How can a binder grip a surface that mixes greasy side chains with charged ones and exposed backbone? Covering nonpolar groups is generally favorable, but any polar group buried with them needs a partner to replace the water it loses. That is the problem posed by a site spanning helix, strand and loop on a toxin from Deltaproteobacteria.

The target sequence is: MEFEWDSEKSRFNKIKHDVSFEEAIAVWENIHMEVRNLAHSEDTEKRSATMGWIGKKLYVVIWTKRKNKIRIISVRRAREREEAIFFKKVQE

The binder is a nanobody, and it starts as: DVQLQASGGGSVQAGGSLRLSCVASQNIDSFGYMGWYRQVPGSQRERVALIFKKYATAAGSVEGRFTISRDNAKNSIYLQMNNLKPEDSAVYYCRAYLYRTYWGQGTQVTVSS

Modelled complex:
């Protein structure tokens, strides 16, 4: 699995959310859940979300597929409702 | 260096109960999540239960029979195993995640009919 990103956006994400896109790769290294093709429009790139752990916290990574790479767009802490959904899905 | 020590396994007749314990070498509030896994020879480890914050869940195959819990004061998690069946026989491992996965050495559970 190969990743790419805009280095300045990763730096801003680290300032704003205390997590860089390099750190965000960790969400795929453990228990995680994905929702693909979030975008409705056919003429724009489709976005997907992956929820997983970085350290002791649950995060949401927004990404799109570019050829054979995952392009990371943003990373933030999962909200309480998202945590609840994650844990219900793991139960199933 | 994180160490996990699982104990409480043993032999029991079907319908019986066992309680597994896993003691961590550090405060368990420092982990992202913890859980219990089991493995029979020739198979991959399967998830049995997870605990994270207020969320505690068990896999469908053991739902209603197994309960995961924790005691932060003792740096421990537990697996209460009720109404045991021969198919529950396996080596049980505790797991903790914090930037990487840590495994205990495992404890054998054997359920005879």

Each chain is numbered sequentially, without an antibody numbering scheme, and all changes are in the binder. However plausible they seem, the structures and binding effects here are computed, not measured.

What happens with F to Y at position 52 and Y to L at position 55, both in the CDR2 loop? Predicted binding is improved. F52 lies against the target's W53 and F87. Y52 keeps these contacts, adds target K57, L58 and E83, and hydrogen bonds to E83 and the L58 backbone. L55 covers the same target helix residues as Y55: E83, A84 and F87. Elsewhere, hydrogen bonds form from the binder's D29 backbone to target K56, and from binder T57 to the target's F87 backbone. The new hydroxyl plausibly helps by pairing with polar groups, although the changes are not tested separately. Both are carried forward.

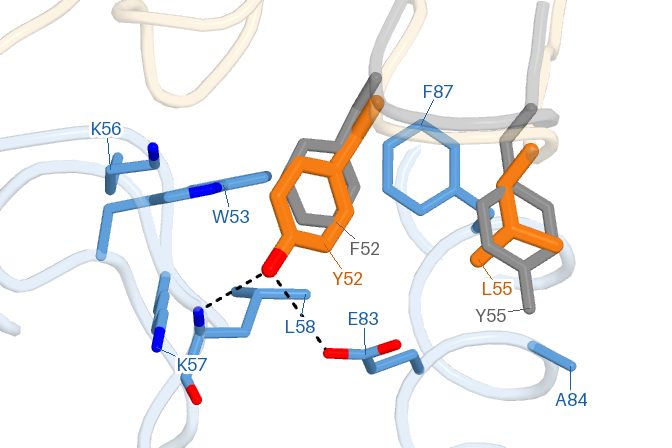
F to Y at position 52 and Y to L at position 55, with old side chains gray, new ones orange, and target residues including W53, L58, E83 and F87 blue. Throughout, dashed lines are the polar contacts of just the one model drawn; some don't hold up in repeat predictions, and the text doesn't count them.

What does L to A at position 50, also in CDR2, do to this design? The mutant is far less likely to bind, by the model. L50 rests on the target's I31 and F87, whereas the alanine version cannot be placed reliably on the target. A methyl group is probably too short to bridge these hydrophobic residues, and L50 stays.

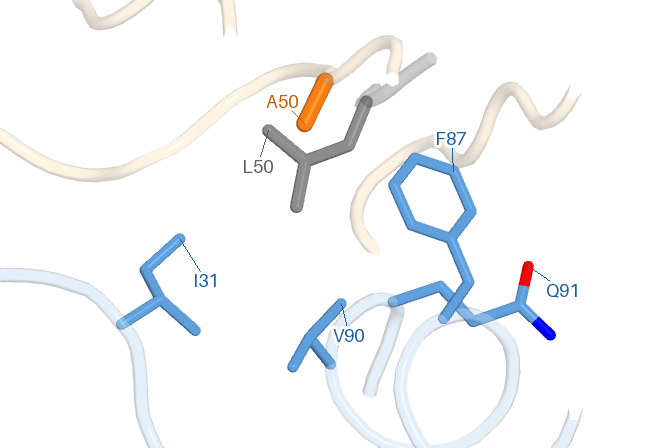
L to A at position 50, with target I31, F87, V90 and Q91.

How does the binder respond to G to W at position 32 in CDR1 with R to N at position 95 in CDR3? Predicted affinity decreases sharply. G32 and R95 only graze the target. W32 reaches target N30, W53 and K56 and hydrogen bonds to the G55 backbone, while N95 makes no lasting contact. However, binder D29, Y33 and L50 lose their holds on target K56, N30 and I31, respectively. The bulky ring may gain its contacts by displacing its neighbors, and neither change is kept.

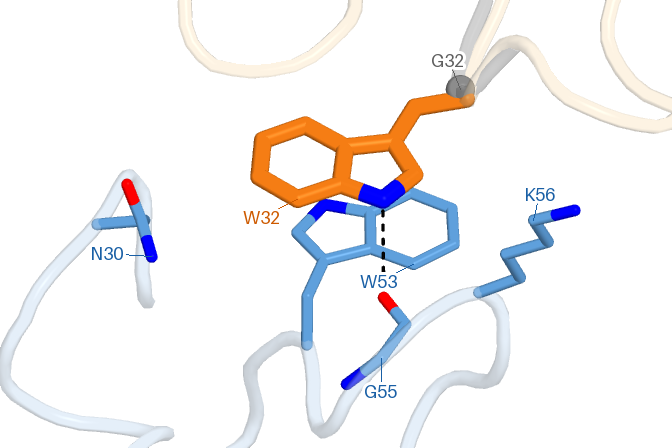
G to W at position 32, with the old binder overlaid on the new pose beside target N30, W53, G55 and K56.

What about G to A at position 32 with Y to M at position 52? This pair is predicted to bind more weakly and is dropped. A32 now touches target W53 and K56. M52 retains target W53, L58 and F87 but lacks the tyrosine's hydrogen bonds, and binder K53 loses its salt bridge to target E83. These polar losses may outweigh the alanine's added packing.

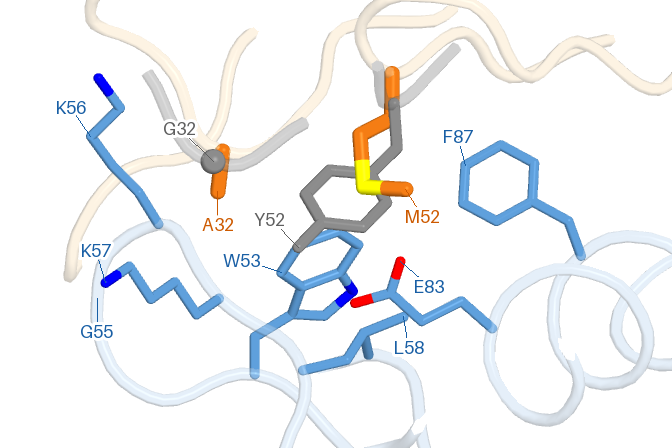
Y to M at position 52 and G to A at position 32, with target residues including W53, K56, E83 and F87.

What follows from Y to F at position 52 together with L to F at position 98 in CDR3? Predicted binding is reduced. F52 still meets target W53, E83 and F87, but has no hydroxyl for hydrogen bonding. L98 covers target G55 and K56, F98 only K56, and the bond from binder D29 to K56 disappears. Either change could be responsible, and both are discarded.

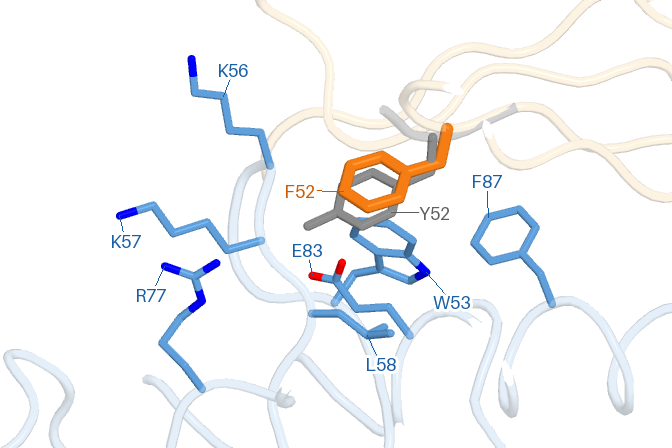
Y to F at position 52, with target residues including W53, L58, E83 and F87.

How does Y to M at position 52 fare alongside Y to F at position 97 in CDR3? The modelled interface deteriorates severely. In the best design so far, Y52 hydrogen bonds to target L58 and E83, and Y97 lies against target N30 and W53. The mutant has no dependable bound structure, so blaming the lost hydroxyls or the lost ring is only an inference. Both tyrosines stay.

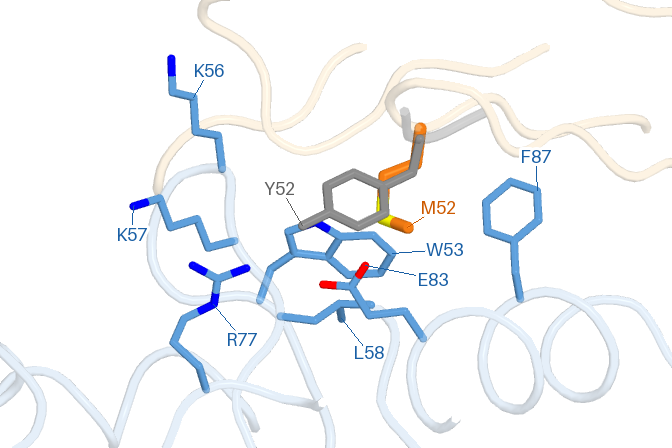
Y to M at position 52, among target residues including W53, K57, L58 and E83.

What is the effect of I to V at position 28 in CDR1 and T to S at position 101 in CDR3? Predicted affinity increases, and this mutant becomes the best design so far. Each change trims away a carbon. Position 28 has no persistent target contact before or after, and S101 just brushes target N30, as T101 does. The contacts do not explain the gain.

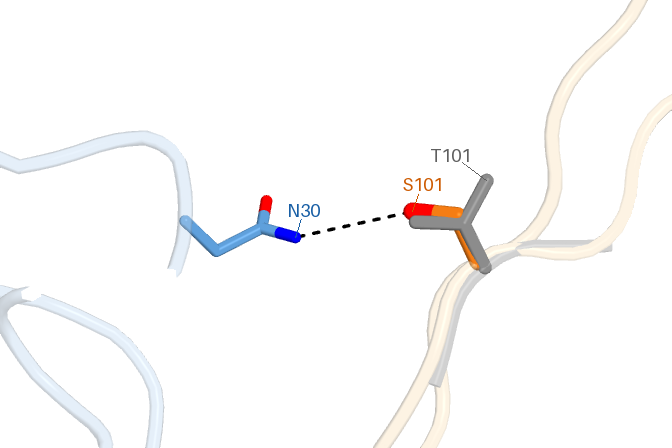
T to S at position 101, beside target N30.

What happens with Y to D at position 52 alone? Predicted binding is greatly reduced, so Y52 is retained. The model finds no convincing placement for the mutant. Aspartate lacks the ring that lies against target W53 and F87, and it would bring a negative charge near target E83. Lost packing and repulsion are both likely costs.

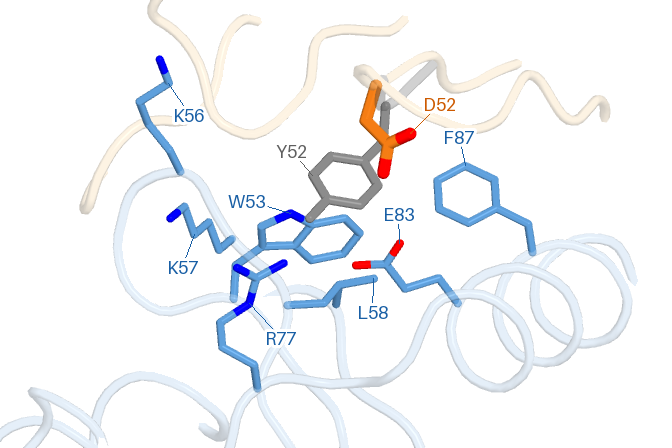
Y to D at position 52, overlaid on the earlier pose with target residues including W53, R77, E83 and F87.

What comes of pairing Y to M at position 52 with L to V at position 98? The mutant is predicted to bind much more weakly and is set aside. M52 touches target W53, L58, E83 and F87 but forms no hydrogen bonds. V98 keeps target G55 while losing K56, and binder L55 slips off target A84. The damage may be shared, though nonpolar contact again seems an incomplete substitute for Y52.

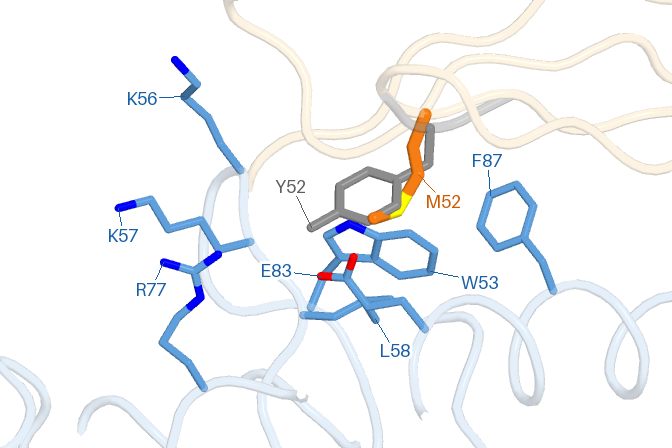
Y to M at position 52, with target residues including W53, L58, E83 and F87.

How does A to Y at position 58, in CDR2, affect the design? Predicted affinity decreases. Binder A58 lightly touches target Q91, whereas Y58 finds no stable partner, and binder L50 loses contact with target F87. The larger side chain may disturb nearby packing while adding none of its own. The alanine stays.

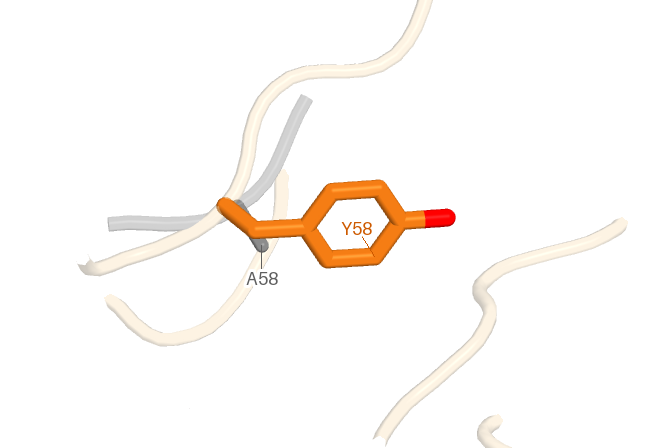
A to Y at position 58, with no target residue near enough to be drawn.

What if Y to F at position 52 and L to Y at position 55 restore the starting residues there? The modelled interface deteriorates, and the reversal is not kept. Y55 covers target E83, A84 and F87 just as L55 does. F52, however, gives up target K57 and L58 along with its hydrogen bonding. This points toward the hydroxyl of Y52, without excluding a contribution from position 55.

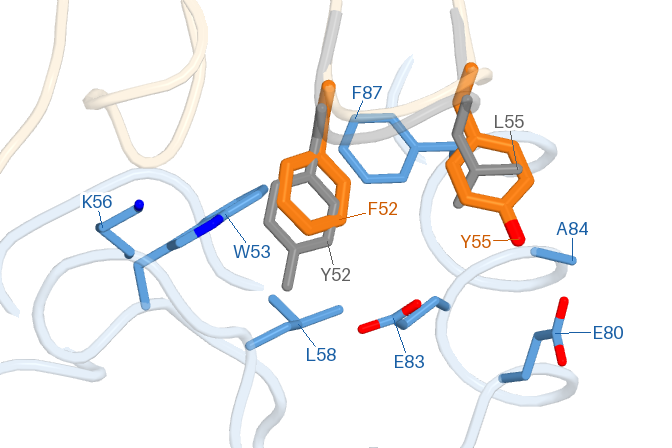
Y to F at position 52 and L to Y at position 55, with target residues including W53, E83, A84 and F87.

What does L to V at position 55 do? By the model, binding becomes far less likely. L55 lies along the target helix at E83, A84 and F87, and no trustworthy complex emerges with valine. Since leucine and tyrosine both reach this patch, the shorter, beta-branched valine probably lacks the length or shape to do so. L55 remains.

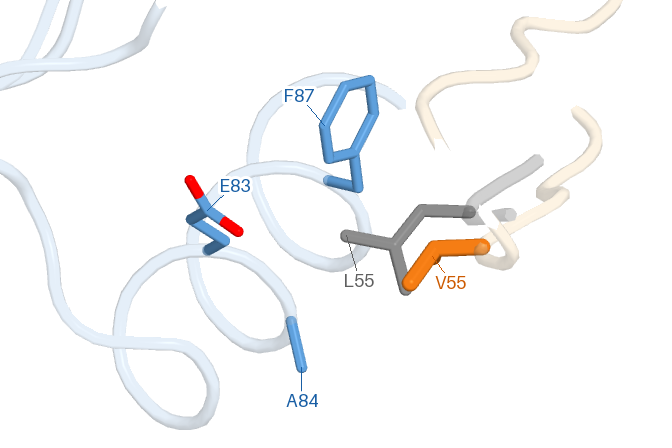
L to V at position 55, with target E83, A84 and F87.

How does Y to F at position 97 behave by itself? Predicted binding is reduced, so Y97 stays. Both rings sit against target N30 and W53, and the contacts show no reason for the difference. Because only the hydroxyl is removed, it appears to contribute, perhaps through solvation or the shape of CDR3.

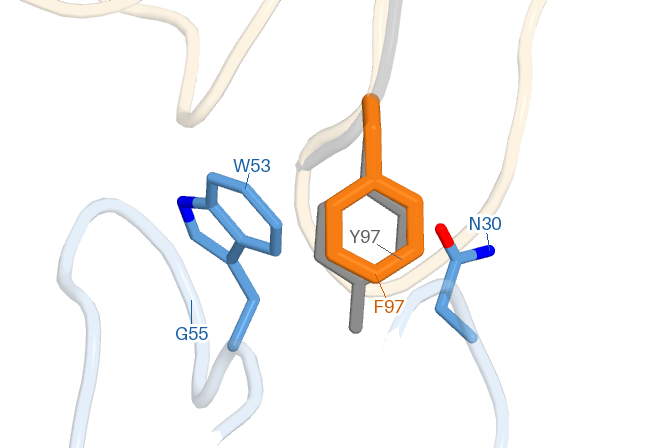
Y to F at position 97, with target N30, W53 and G55.

What results from F to Y at position 31 in CDR1 with Y to L at position 97? Predicted affinity decreases steeply, and neither change is adopted. Either ring at binder position 31 merely skims target K56. L97 keeps target W53 but loses N30. Farther away, binder D29 loses its bond to target K56, and Y52 loses target K57 and its bond to the L58 backbone. A ring at position 97 may help seat the rest of the binder, though position 31 could also play a part.

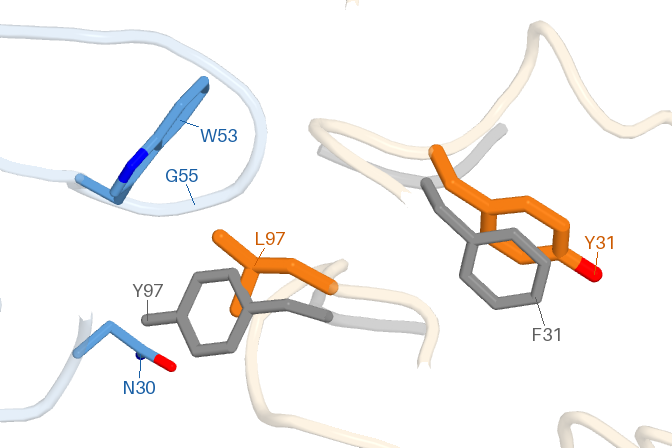
Y to L at position 97 and F to Y at position 31, with target N30, W53 and G55.

And A to S at position 58 with Y to R at position 97? The mutant is predicted to bind far more weakly and is dropped. Binder A58 has only a glancing contact with target Q91, while Y97 rests on target N30 and W53. Replacing that ring with a flexible, charged chain is the likelier cause, but no reliable bound structure is available to check this.

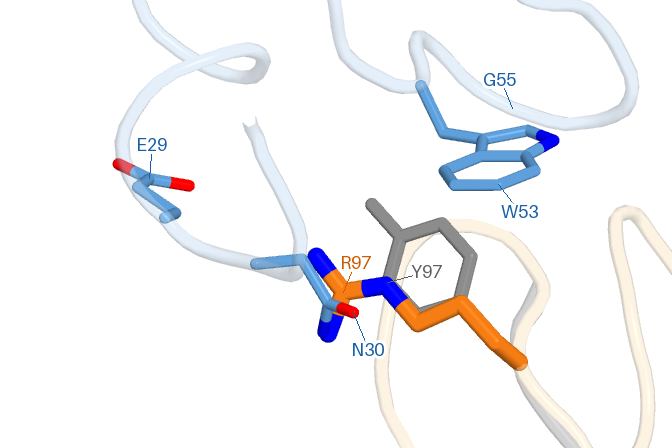
Y to R at position 97, overlaid on the earlier pose with target E29, N30, W53 and G55.

How does the design take L to H at position 98 and Y to V at position 99, both in CDR3? The modelled interface deteriorates greatly. Together, L98 and Y99 cover the target loop at G55 and K56. H98 keeps only K56, V99 scarcely reaches G55, and binder Y52 loses target K57. Uncovering the glycine is a plausible cost, and the original pair stays.

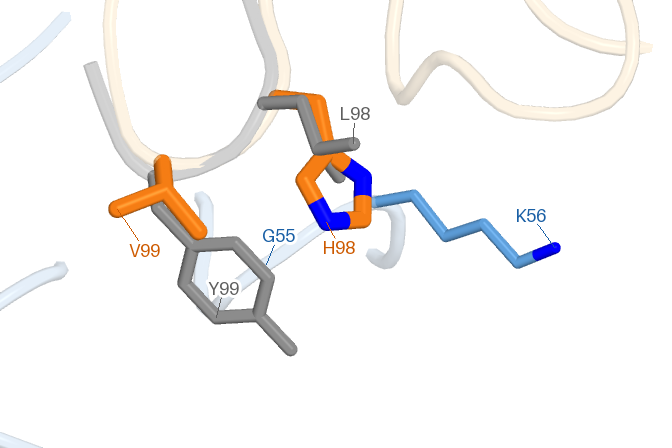
L to H at position 98 and Y to V at position 99, with target G55 and K56.

What does Y to G at position 99 do alone? Predicted binding is strongly reduced, so Y99 is kept. The tyrosine lies on target G55, which G99 hardly touches. Having no side chain, the target's glycine exposes backbone that a flat ring can cover. The mutant probably suffers from losing that cover, and its CDR3 may also be floppier.

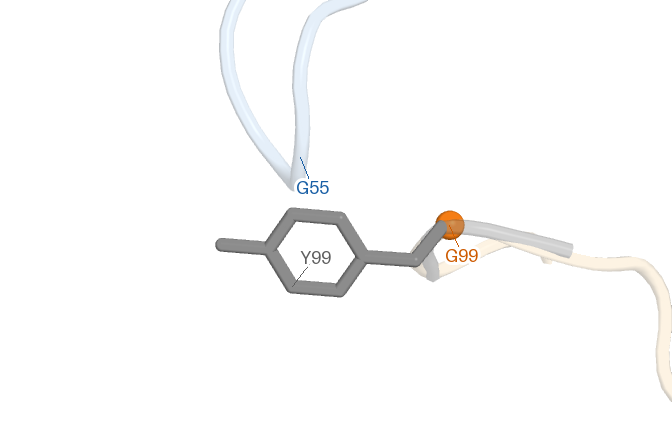
Y to G at position 99, beside target G55.

What is the effect of T to A at position 57, in CDR2? The mutant is predicted to bind more tightly, and the change is kept. T57 touches target F87 and hydrogen bonds to its backbone and to target Q91. A57 gives up those bonds and nestles against target V90 and Q91. The smaller side chain may let the helix settle closer, and hydrogen bonds that compete with water can be worth less than a snug fit.

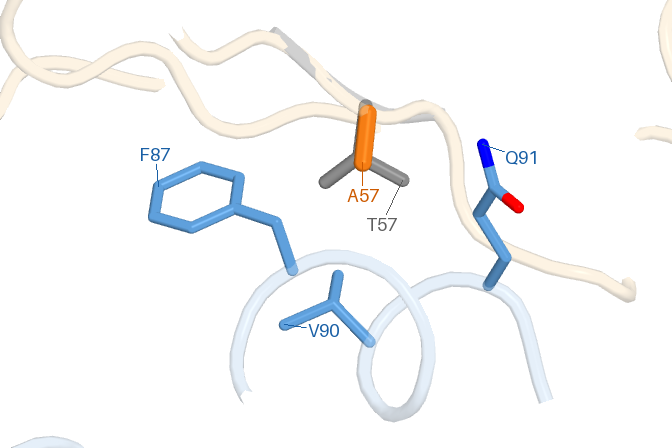
T to A at position 57, with target F87, V90 and Q91.

The best design overall combines I to V at position 28, F to Y at position 52, Y to L at position 55, T to A at position 57 and T to S at position 101. Its predicted binding is greatly improved over the start, and its interface is modelled with confidence.

Its sequence is: DVQLQASGGGSVQAGGSLRLSCVASQNVDSFGYMGWYRQVPGSQRERVALIYKKLAAAAGSVEGRFTISRDNAKNSIYLQMNNLKPEDSAVYYCRAYLYRSYWGQGTQVTVSS

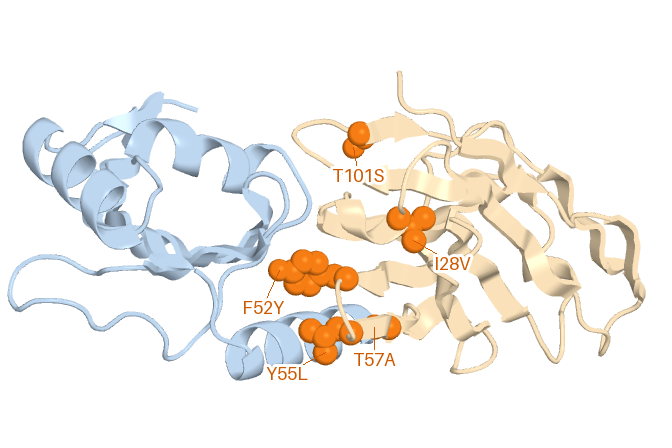
The whole final complex, with the target pale blue, the binder pale orange, and side chains that differ from the start as orange spheres.

What, then, does this target want from a binder? The predictions favor tyrosine at position 52, with its ring against target W53 and F87 and its hydroxyl available to E83 and the L58 backbone. Around it, they favor leucine at position 50 to span target I31 and F87, leucine at position 55 along the helix, and small alanines at positions 57 and 58. In CDR3, they favor Y97 against target N30 and W53, with L98 and Y99 covering the target's G55 loop. Binder Y33 hydrogen bonds to target N30, binder K53 pairs with target E83, and the backbones of binder D29 and G60 bond to target K56 and Q91, although no mutant tests these positions. Binder V28 and S101 are favored as a pair, for no visible reason.

The predictions argue against shortening the leucines at positions 50 and 55, replacing the tyrosines at positions 52, 97 and 99, and adding bulk at position 58 or, less certainly, position 32. Overall, they favor side chains just large enough to cover the target's nonpolar patches, with polar groups placed where a partner awaits and neighboring contacts are left intact.